# A nanobody against the FAD assembly factor SdhE

The starting design is a nanobody (VHH) that lays all three CDR loops against a mostly helical face of SdhE, an FAD assembly factor from Alphaproteobacteria.

Starting design: QVQLQESGGGLVQAGGSLRLSCAVSGSIFLILSVDWYRQAPGKQRELVASLAITGRQKYADSVKGRFTITRDNAKNTVYLQMNSLKPEDTAVYYCHARKLSSIRTFEREHYWGQGTQVTVSS

Target: MTEEEKMRWFLLRASTVVGERVQHFDDILEDKFFIALESLFFQKEDPLDTKDEEFEDIFRFVTEKLDPEA

In CDR1, Phe29 and Leu30 rest on the target's first helix. CDR2 runs from target Leu11 and Ser15 across to target Asp27, which forms salt bridges with binder Arg56 and Lys58. In CDR3, Ile103 and Arg104 cover target Phe42.

All structures and binding outcomes here are computed, and none has been measured. Numbering is sequential along each chain, with no antibody scheme applied, and residues belong to the binder unless marked as the target's.

## Round 1: Leu32 to Ile

Leu32 in CDR1 lies against target Phe34. Set against the starting design, the Ile variant is predicted to bind better, and it becomes the working design.

Ile32 still meets target Phe34, and framework Arg71 gains a hydrogen bond to target Ser15. Branching nearer the backbone may settle the loop differently while preserving the nonpolar contact.

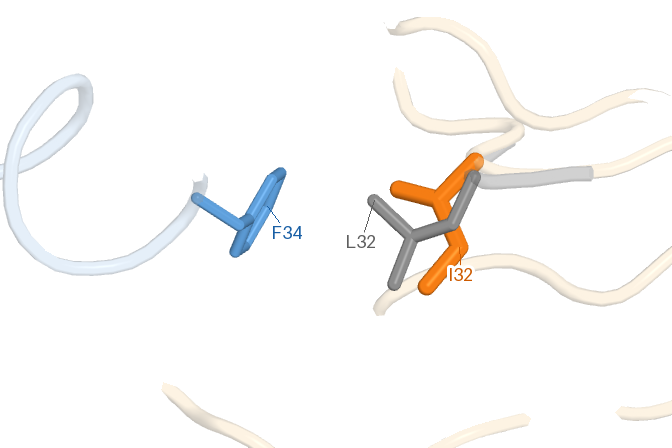
Leu32 to Ile beside target Phe34, with the old side chain gray, the new one orange and target residues blue. Only one of the repeated predictions is pictured each time, with dashes for its possible hydrogen bonds; the text counts only contacts that most of the models share.

## Round 2: Gly55 to Ser

Gly55 in CDR2 makes a backbone hydrogen bond to target Gln23. The predicted effect of Ser on binding is strongly unfavorable.

Ser55 keeps that bond and adds one to target Ser15, while Arg71 loses its own bond there. Other contacts appear, including a salt bridge from Arg108 to target Asp31, but a side chain here probably disturbs how CDR2 sits.

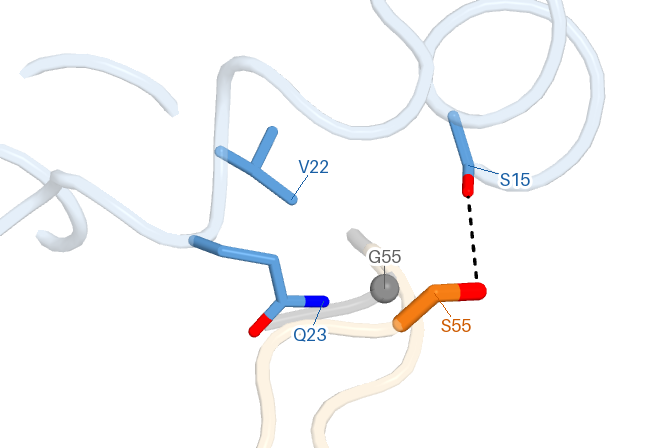
Gly55 to Ser with target Ser15, Val22 and Gln23.

## Round 3: Ile32 to Leu and Ile103 to Val

Ile32 touches target Phe34, and Ile103 spans target Glu3, Met7, Phe41 and Phe42. With both mutations included, the binder is expected to fall far short of the working design.

Leu32 keeps its partner, while the shorter Val103 trades target Phe41 for target Glu4. Hydrogen bonds from Thr54 to target Glu30 and from Arg71 to target Ser15 disappear. Undoing round 1 likely contributes, so the cost of Val alone is unknown.

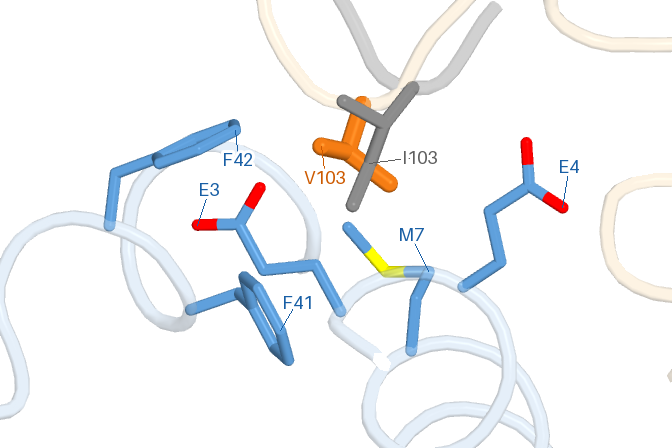
Ile103 to Val with target Glu3, Glu4, Met7, Phe41 and Phe42.

## Round 4: Leu30 to Ile

Leu30 sits on target Glu4 and Met7. In the prediction, Ile seems to hurt binding badly.

Ile30 reaches the same residues, but Ile103 loses target Phe41. The altered branching may shift the neighboring packing, since both binder positions lean on target Met7.

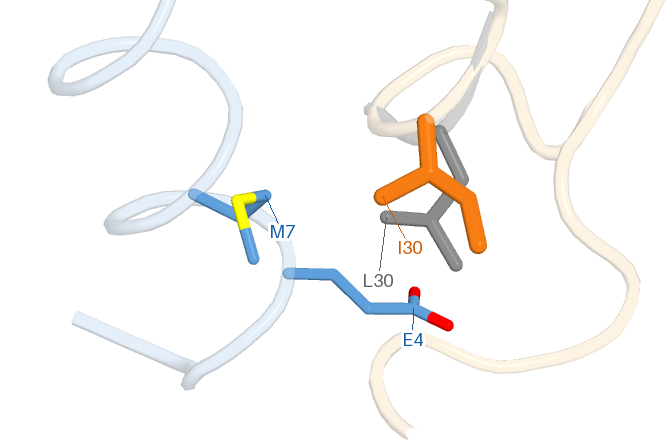
Leu30 to Ile with target Glu4 and Met7.

## Round 5: Phe29 to Tyr

Phe29 lies along target Glu4, Glu5 and Arg8. Compared with the working design, the Tyr variant is about equal in predicted binding, and Phe stays.

The ring keeps its contacts, and the new hydroxyl bonds to target Glu5. That bond may do little more than replace bonds to water.

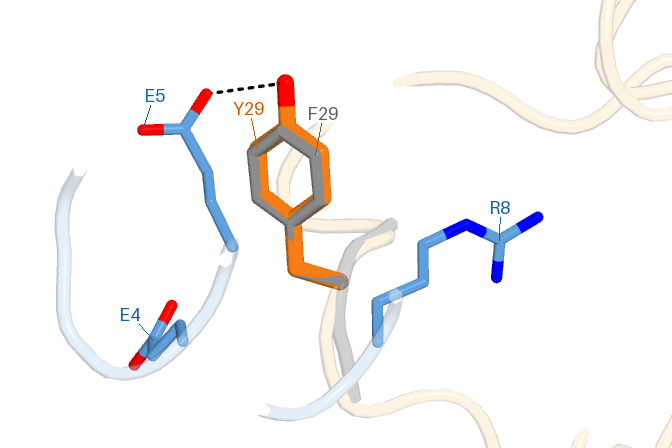
Phe29 to Tyr with target Glu4, Glu5 and Arg8.

## Round 6: Thr105 to Ser

Thr105 in CDR3 has no lasting contact with the target. The computed effect of Ser is favorable, and it joins the working design.

Ser105 makes no steady contact either, although Ile53 now reaches target Phe34. The benefit is presumably indirect, perhaps through the shape of CDR3.

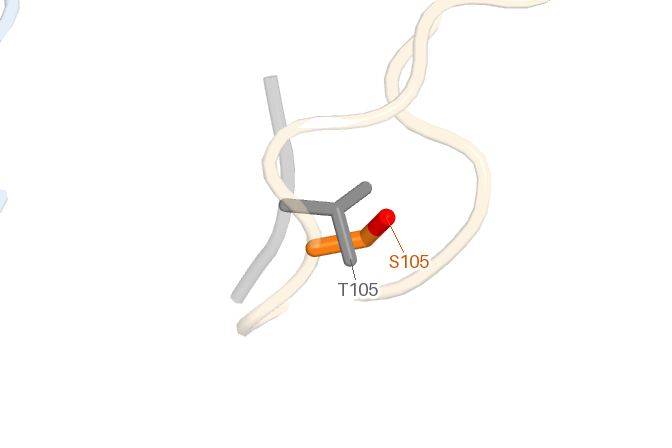
Thr105 to Ser, with no target residue near enough to draw.

## Round 7: Gly55 to Ala

Gly55 holds target Gln23 through a backbone hydrogen bond. As long as it carries Ala here, the binder is predicted to underperform the working design.

That bond survives, but Ile53 loses target Phe34 and Arg71 loses target Ser15. Both Ala and Ser break the Arg71 bond, suggesting that this spot needs glycine's small size or backbone freedom.

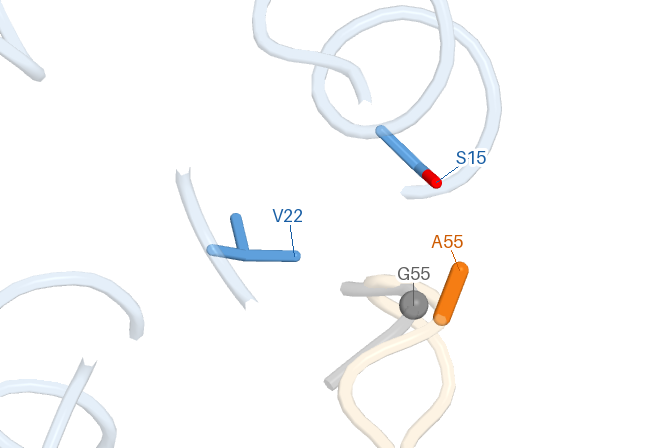
Gly55 to Ala with target Ser15 and Val22.

## Round 8: Ile53 to Asn and Leu100 to Val

Ile53 in CDR2 nestles against target Leu11, Leu12 and Phe34, while Leu100 in CDR3 only grazes target Phe34 and Glu38. The pair seems to do severe harm to modelled binding.

The binder cannot be placed reliably, so there are no new contacts to read. A polar amide facing a hydrophobic patch is a plausible cause, though Val100 may share the blame.

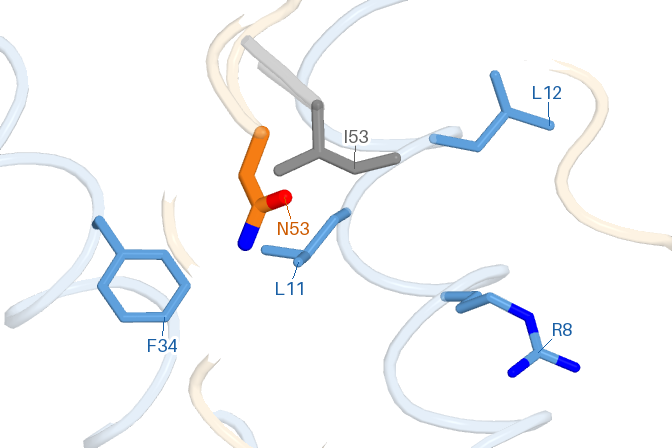
Ile53 to Asn with target Arg8, Leu11, Leu12 and Phe34.

## Round 9: Phe29 to Leu and Thr54 to Ser

Phe29 covers target Glu4, Glu5 and Arg8. Thr54 in CDR2 touches target Glu30 and Phe33, and hydrogen-bonds to target Glu30 and, by its backbone, target Ser15. Against the working design, this variant's predicted binding is far inferior.

Leu29 no longer reaches target Arg8. Ser54 keeps both bonds but shifts its packing to target Phe34, which Ile32 releases. Lost side-chain bulk could matter at either position.

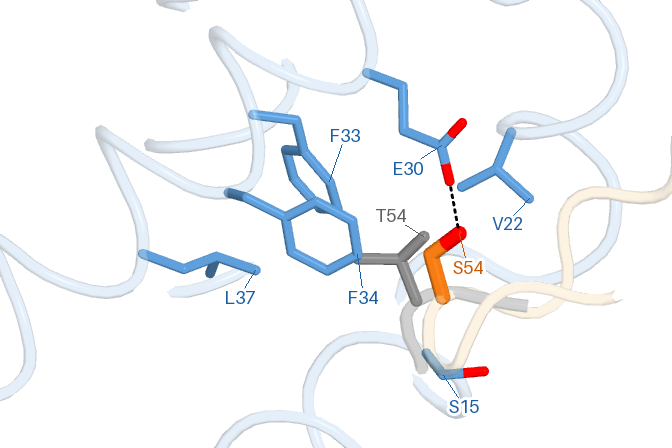
Thr54 to Ser among target residues including Ser15, Glu30, Phe33 and Phe34.

## Round 10: Leu30 to Ile

Leu30 still touches target Glu4 and Met7, now in a design carrying Ser105. The predicted effect of Ile is unfavorable.

Its own partners are unchanged, and this time Ile53 loses target Phe34. Together with round 4, this suggests that leucine's shape matters as well as its hydrophobicity.

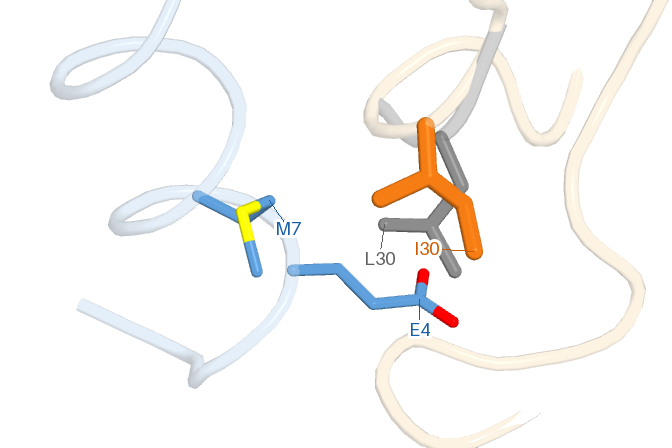
Leu30 to Ile beside target Glu4 and Met7.

## Round 11: Thr54 to Asn

Thr54 bonds to target Ser15 and Glu30 and leans on target Phe33. With Asn in its place, the binder is expected to trail the working design by a wide margin.

No dependable bound arrangement emerges. The amide may be too polar for a site bordered by the target's aromatic rings.

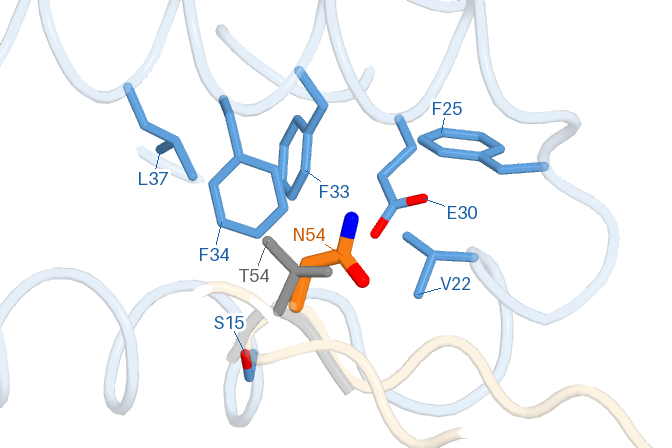
Thr54 to Asn among target residues including Ser15, Glu30, Phe33 and Phe34.

## Round 12: Ile103 to Leu

Ile103 contacts target Glu3, Met7, Phe41 and Phe42. Leu seems not to matter for predicted binding, and Ile is retained.

Leu103 exchanges target Phe41 for target Glu4 and keeps the rest. An aliphatic side chain of equal size apparently serves, so that particular ring contact looks dispensable.

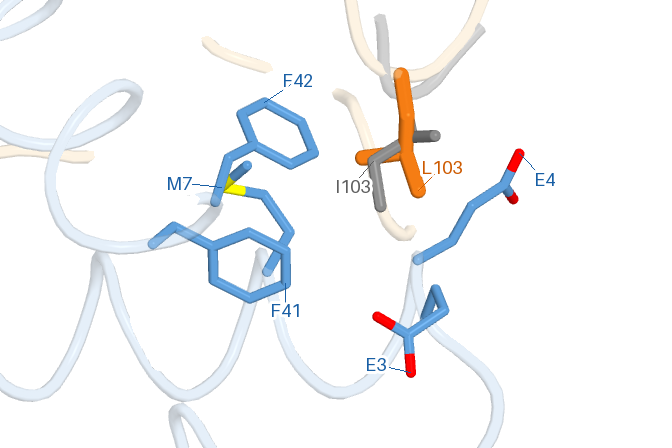
Ile103 to Leu with target Glu3, Glu4, Met7, Phe41 and Phe42.

## Round 13: Phe29 to His and Ile103 to Tyr

Phe29 rests on target Glu4, Glu5 and Arg8, and Ile103 on target Glu3, Met7, Phe41 and Phe42. Set beside the working design, the double variant is computed to bind far worse.

His29 keeps the same partners, but Tyr103 loses target Met7 and Phe41. Thr54 also parts from target Glu30, and Arg71 from target Ser15. Tyrosine may be too bulky here, although its effect cannot be separated from histidine's.

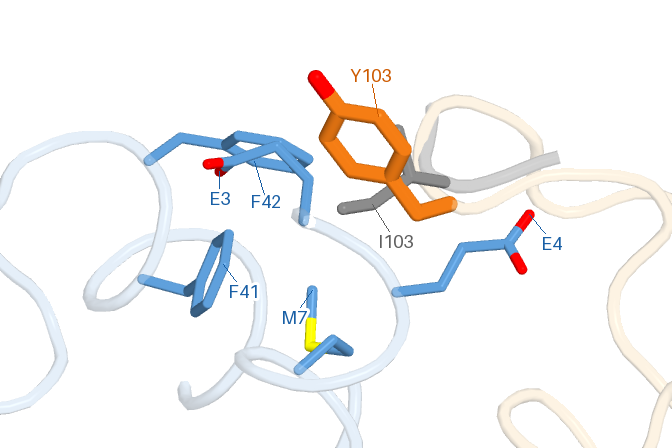
Ile103 to Tyr with target Glu3, Glu4, Met7, Phe41 and Phe42.

## Round 14: Thr54 to Ser

Thr54 combines hydrogen bonds to target Ser15 and Glu30 with packing against target Glu30 and Phe33. The prediction for Ser alone is strongly unfavorable.

Both bonds persist, but packing moves to target Phe34, and Arg71 loses target Ser15. Threonine's methyl group therefore appears important. This mutation could account for round 9 without any harm from Leu29.

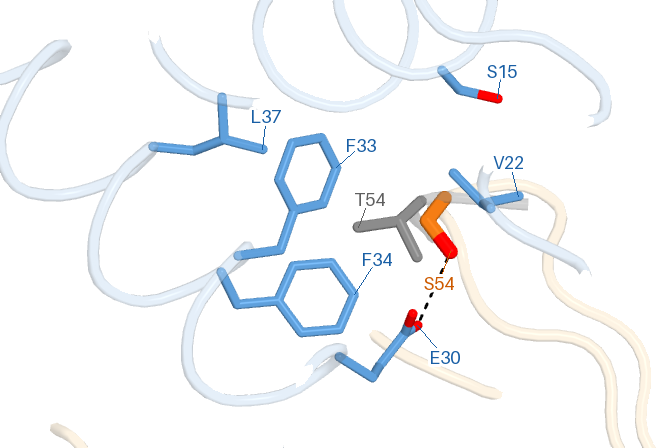
Thr54 to Ser near target residues including Ser15, Glu30, Phe33 and Phe34.

## Round 15: Ile28 to Gln and Ile53 to Glu

Ile28 in CDR1 just brushes target Arg8, while Ile53 covers target Leu11, Leu12 and Phe34. Carrying both mutations, the binder is predicted to lag far behind the working design.

Its position on the target becomes uncertain. Burying a carboxylate against nonpolar side chains is costly and may be the cause, but Gln28 is not tested separately.

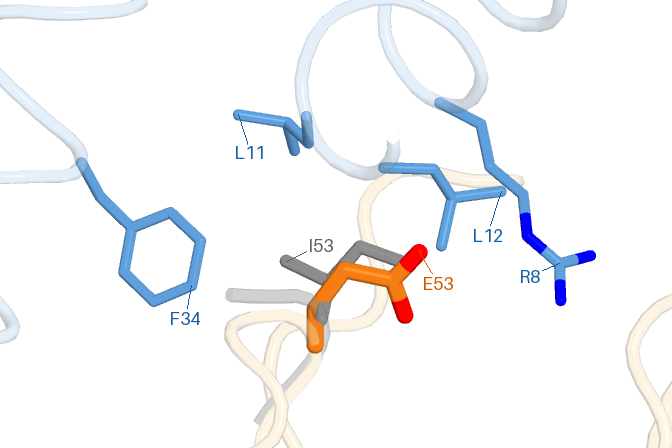
Ile53 to Glu with target Arg8, Leu11, Leu12 and Phe34.

## Round 16: Arg104 to Trp

Arg104 in CDR3 lies against target Phe42. Trp seems to hurt predicted binding.

The indole meets the same ring and finds no further partner, while Leu100 replaces Ile53 against target Phe34. These contacts do not clearly explain the loss.

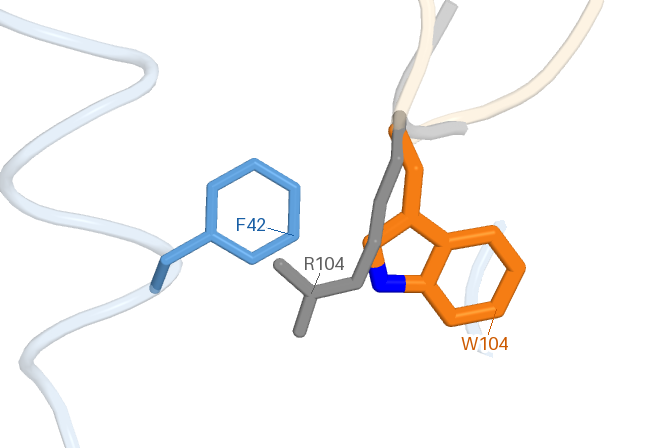
Arg104 to Trp beside target Phe42.

## Round 17: Ile53 to Val and Ile103 to Gln

Ile53 touches target Leu11, Leu12 and Phe34, and Ile103 touches target Glu3, Met7, Phe41 and Phe42. Relative to the working design, the variant's modelled binding is much weaker.

Val53 retains only target Phe34, Gln103 finds no stable partner, and Thr54 loses its bonds to target Ser15 and Glu30. Weakening two hydrophobic anchors together probably loosens the interface, with the share of each unknown.

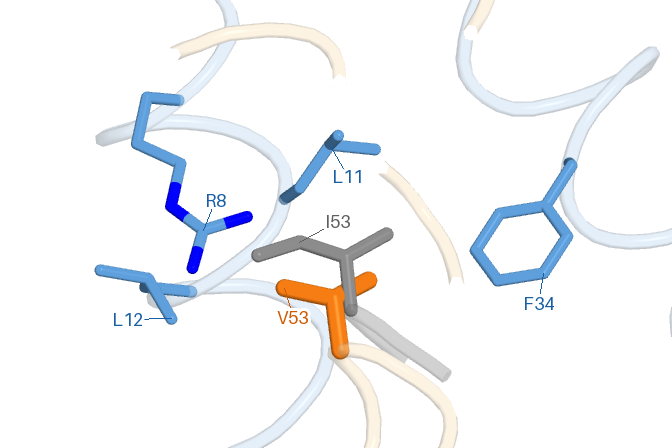
Ile53 to Val with target Arg8, Leu11, Leu12 and Phe34.

## Round 18: Thr54 to Leu and Gln57 to Arg

Thr54 bonds to target Ser15 and Glu30 beside target Phe33. Gln57, also in CDR2, lies against target Gln23 and makes a backbone hydrogen bond to it. The pair's predicted effect is favorable, and both mutations are kept.

Leu54 gives up the bond to target Glu30, keeps the backbone bond, and fits among target Leu11, Phe33, Phe34 and Leu37. Arg57 preserves the old contacts and adds a salt bridge to target Glu20, while Arg56 gains one to target Glu30. Fuller nonpolar packing, better charge pairing or both could explain the gain.

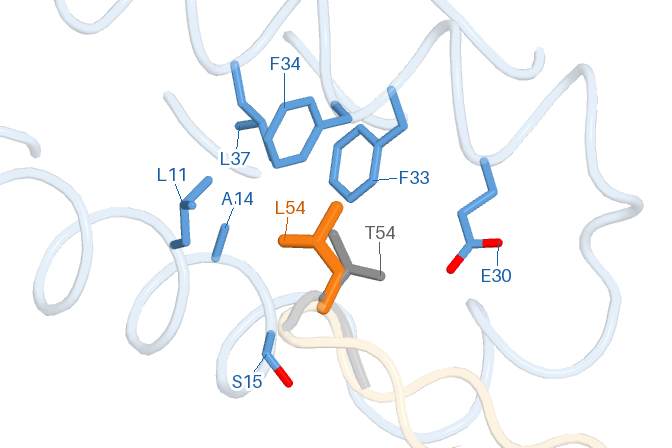
Thr54 to Leu among target residues including Leu11, Ser15, Phe33, Phe34 and Leu37.

## The final design: Ile32, Leu54, Arg57 and Ser105

The best design comes from round 18 and carries Leu32 to Ile, Thr54 to Leu, Gln57 to Arg and Thr105 to Ser. It is predicted to bind far better than the start, with a confidently modelled interface.

Final design: QVQLQESGGGLVQAGGSLRLSCAVSGSIFLIISVDWYRQAPGKQRELVASLAILGRRKYADSVKGRFTITRDNAKNTVYLQMNSLKPEDTAVYYCHARKLSSIRSFEREHYWGQGTQVTVSS

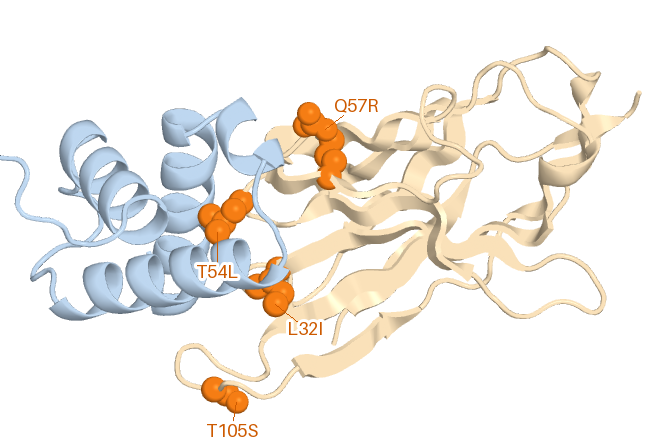
The final complex, with the target pale blue, the binder pale orange and side chains that differ from the start as orange spheres.

## What SdhE wants from a binder

The predictions favor a CDR2 with a hydrophobic center and a basic edge. Ile53 and Leu54 cover the patch around target Leu11, Leu12, Phe33 and Phe34, and position 55 does best as glycine. Arg56, Arg57 and Lys58 pair with the acidic rim of target Glu20, Asp27 and Glu30. Leu54 and Arg57 are supported only as a pair.

Around this core, the models prefer Phe or Tyr at 29, Leu at 30, Ile at 32, Ile or Leu at 103, Arg over Trp at 104, and Ser at 105. They argue against Ala or Ser at 55, Ser or Asn at 54, and Ile at 30. Smaller or polar replacements at 53 and 103 also look risky, though these appear only in double mutations. An added hydrogen bond alone is a poor guide to predicted binding on this surface, where a single methyl group can matter more.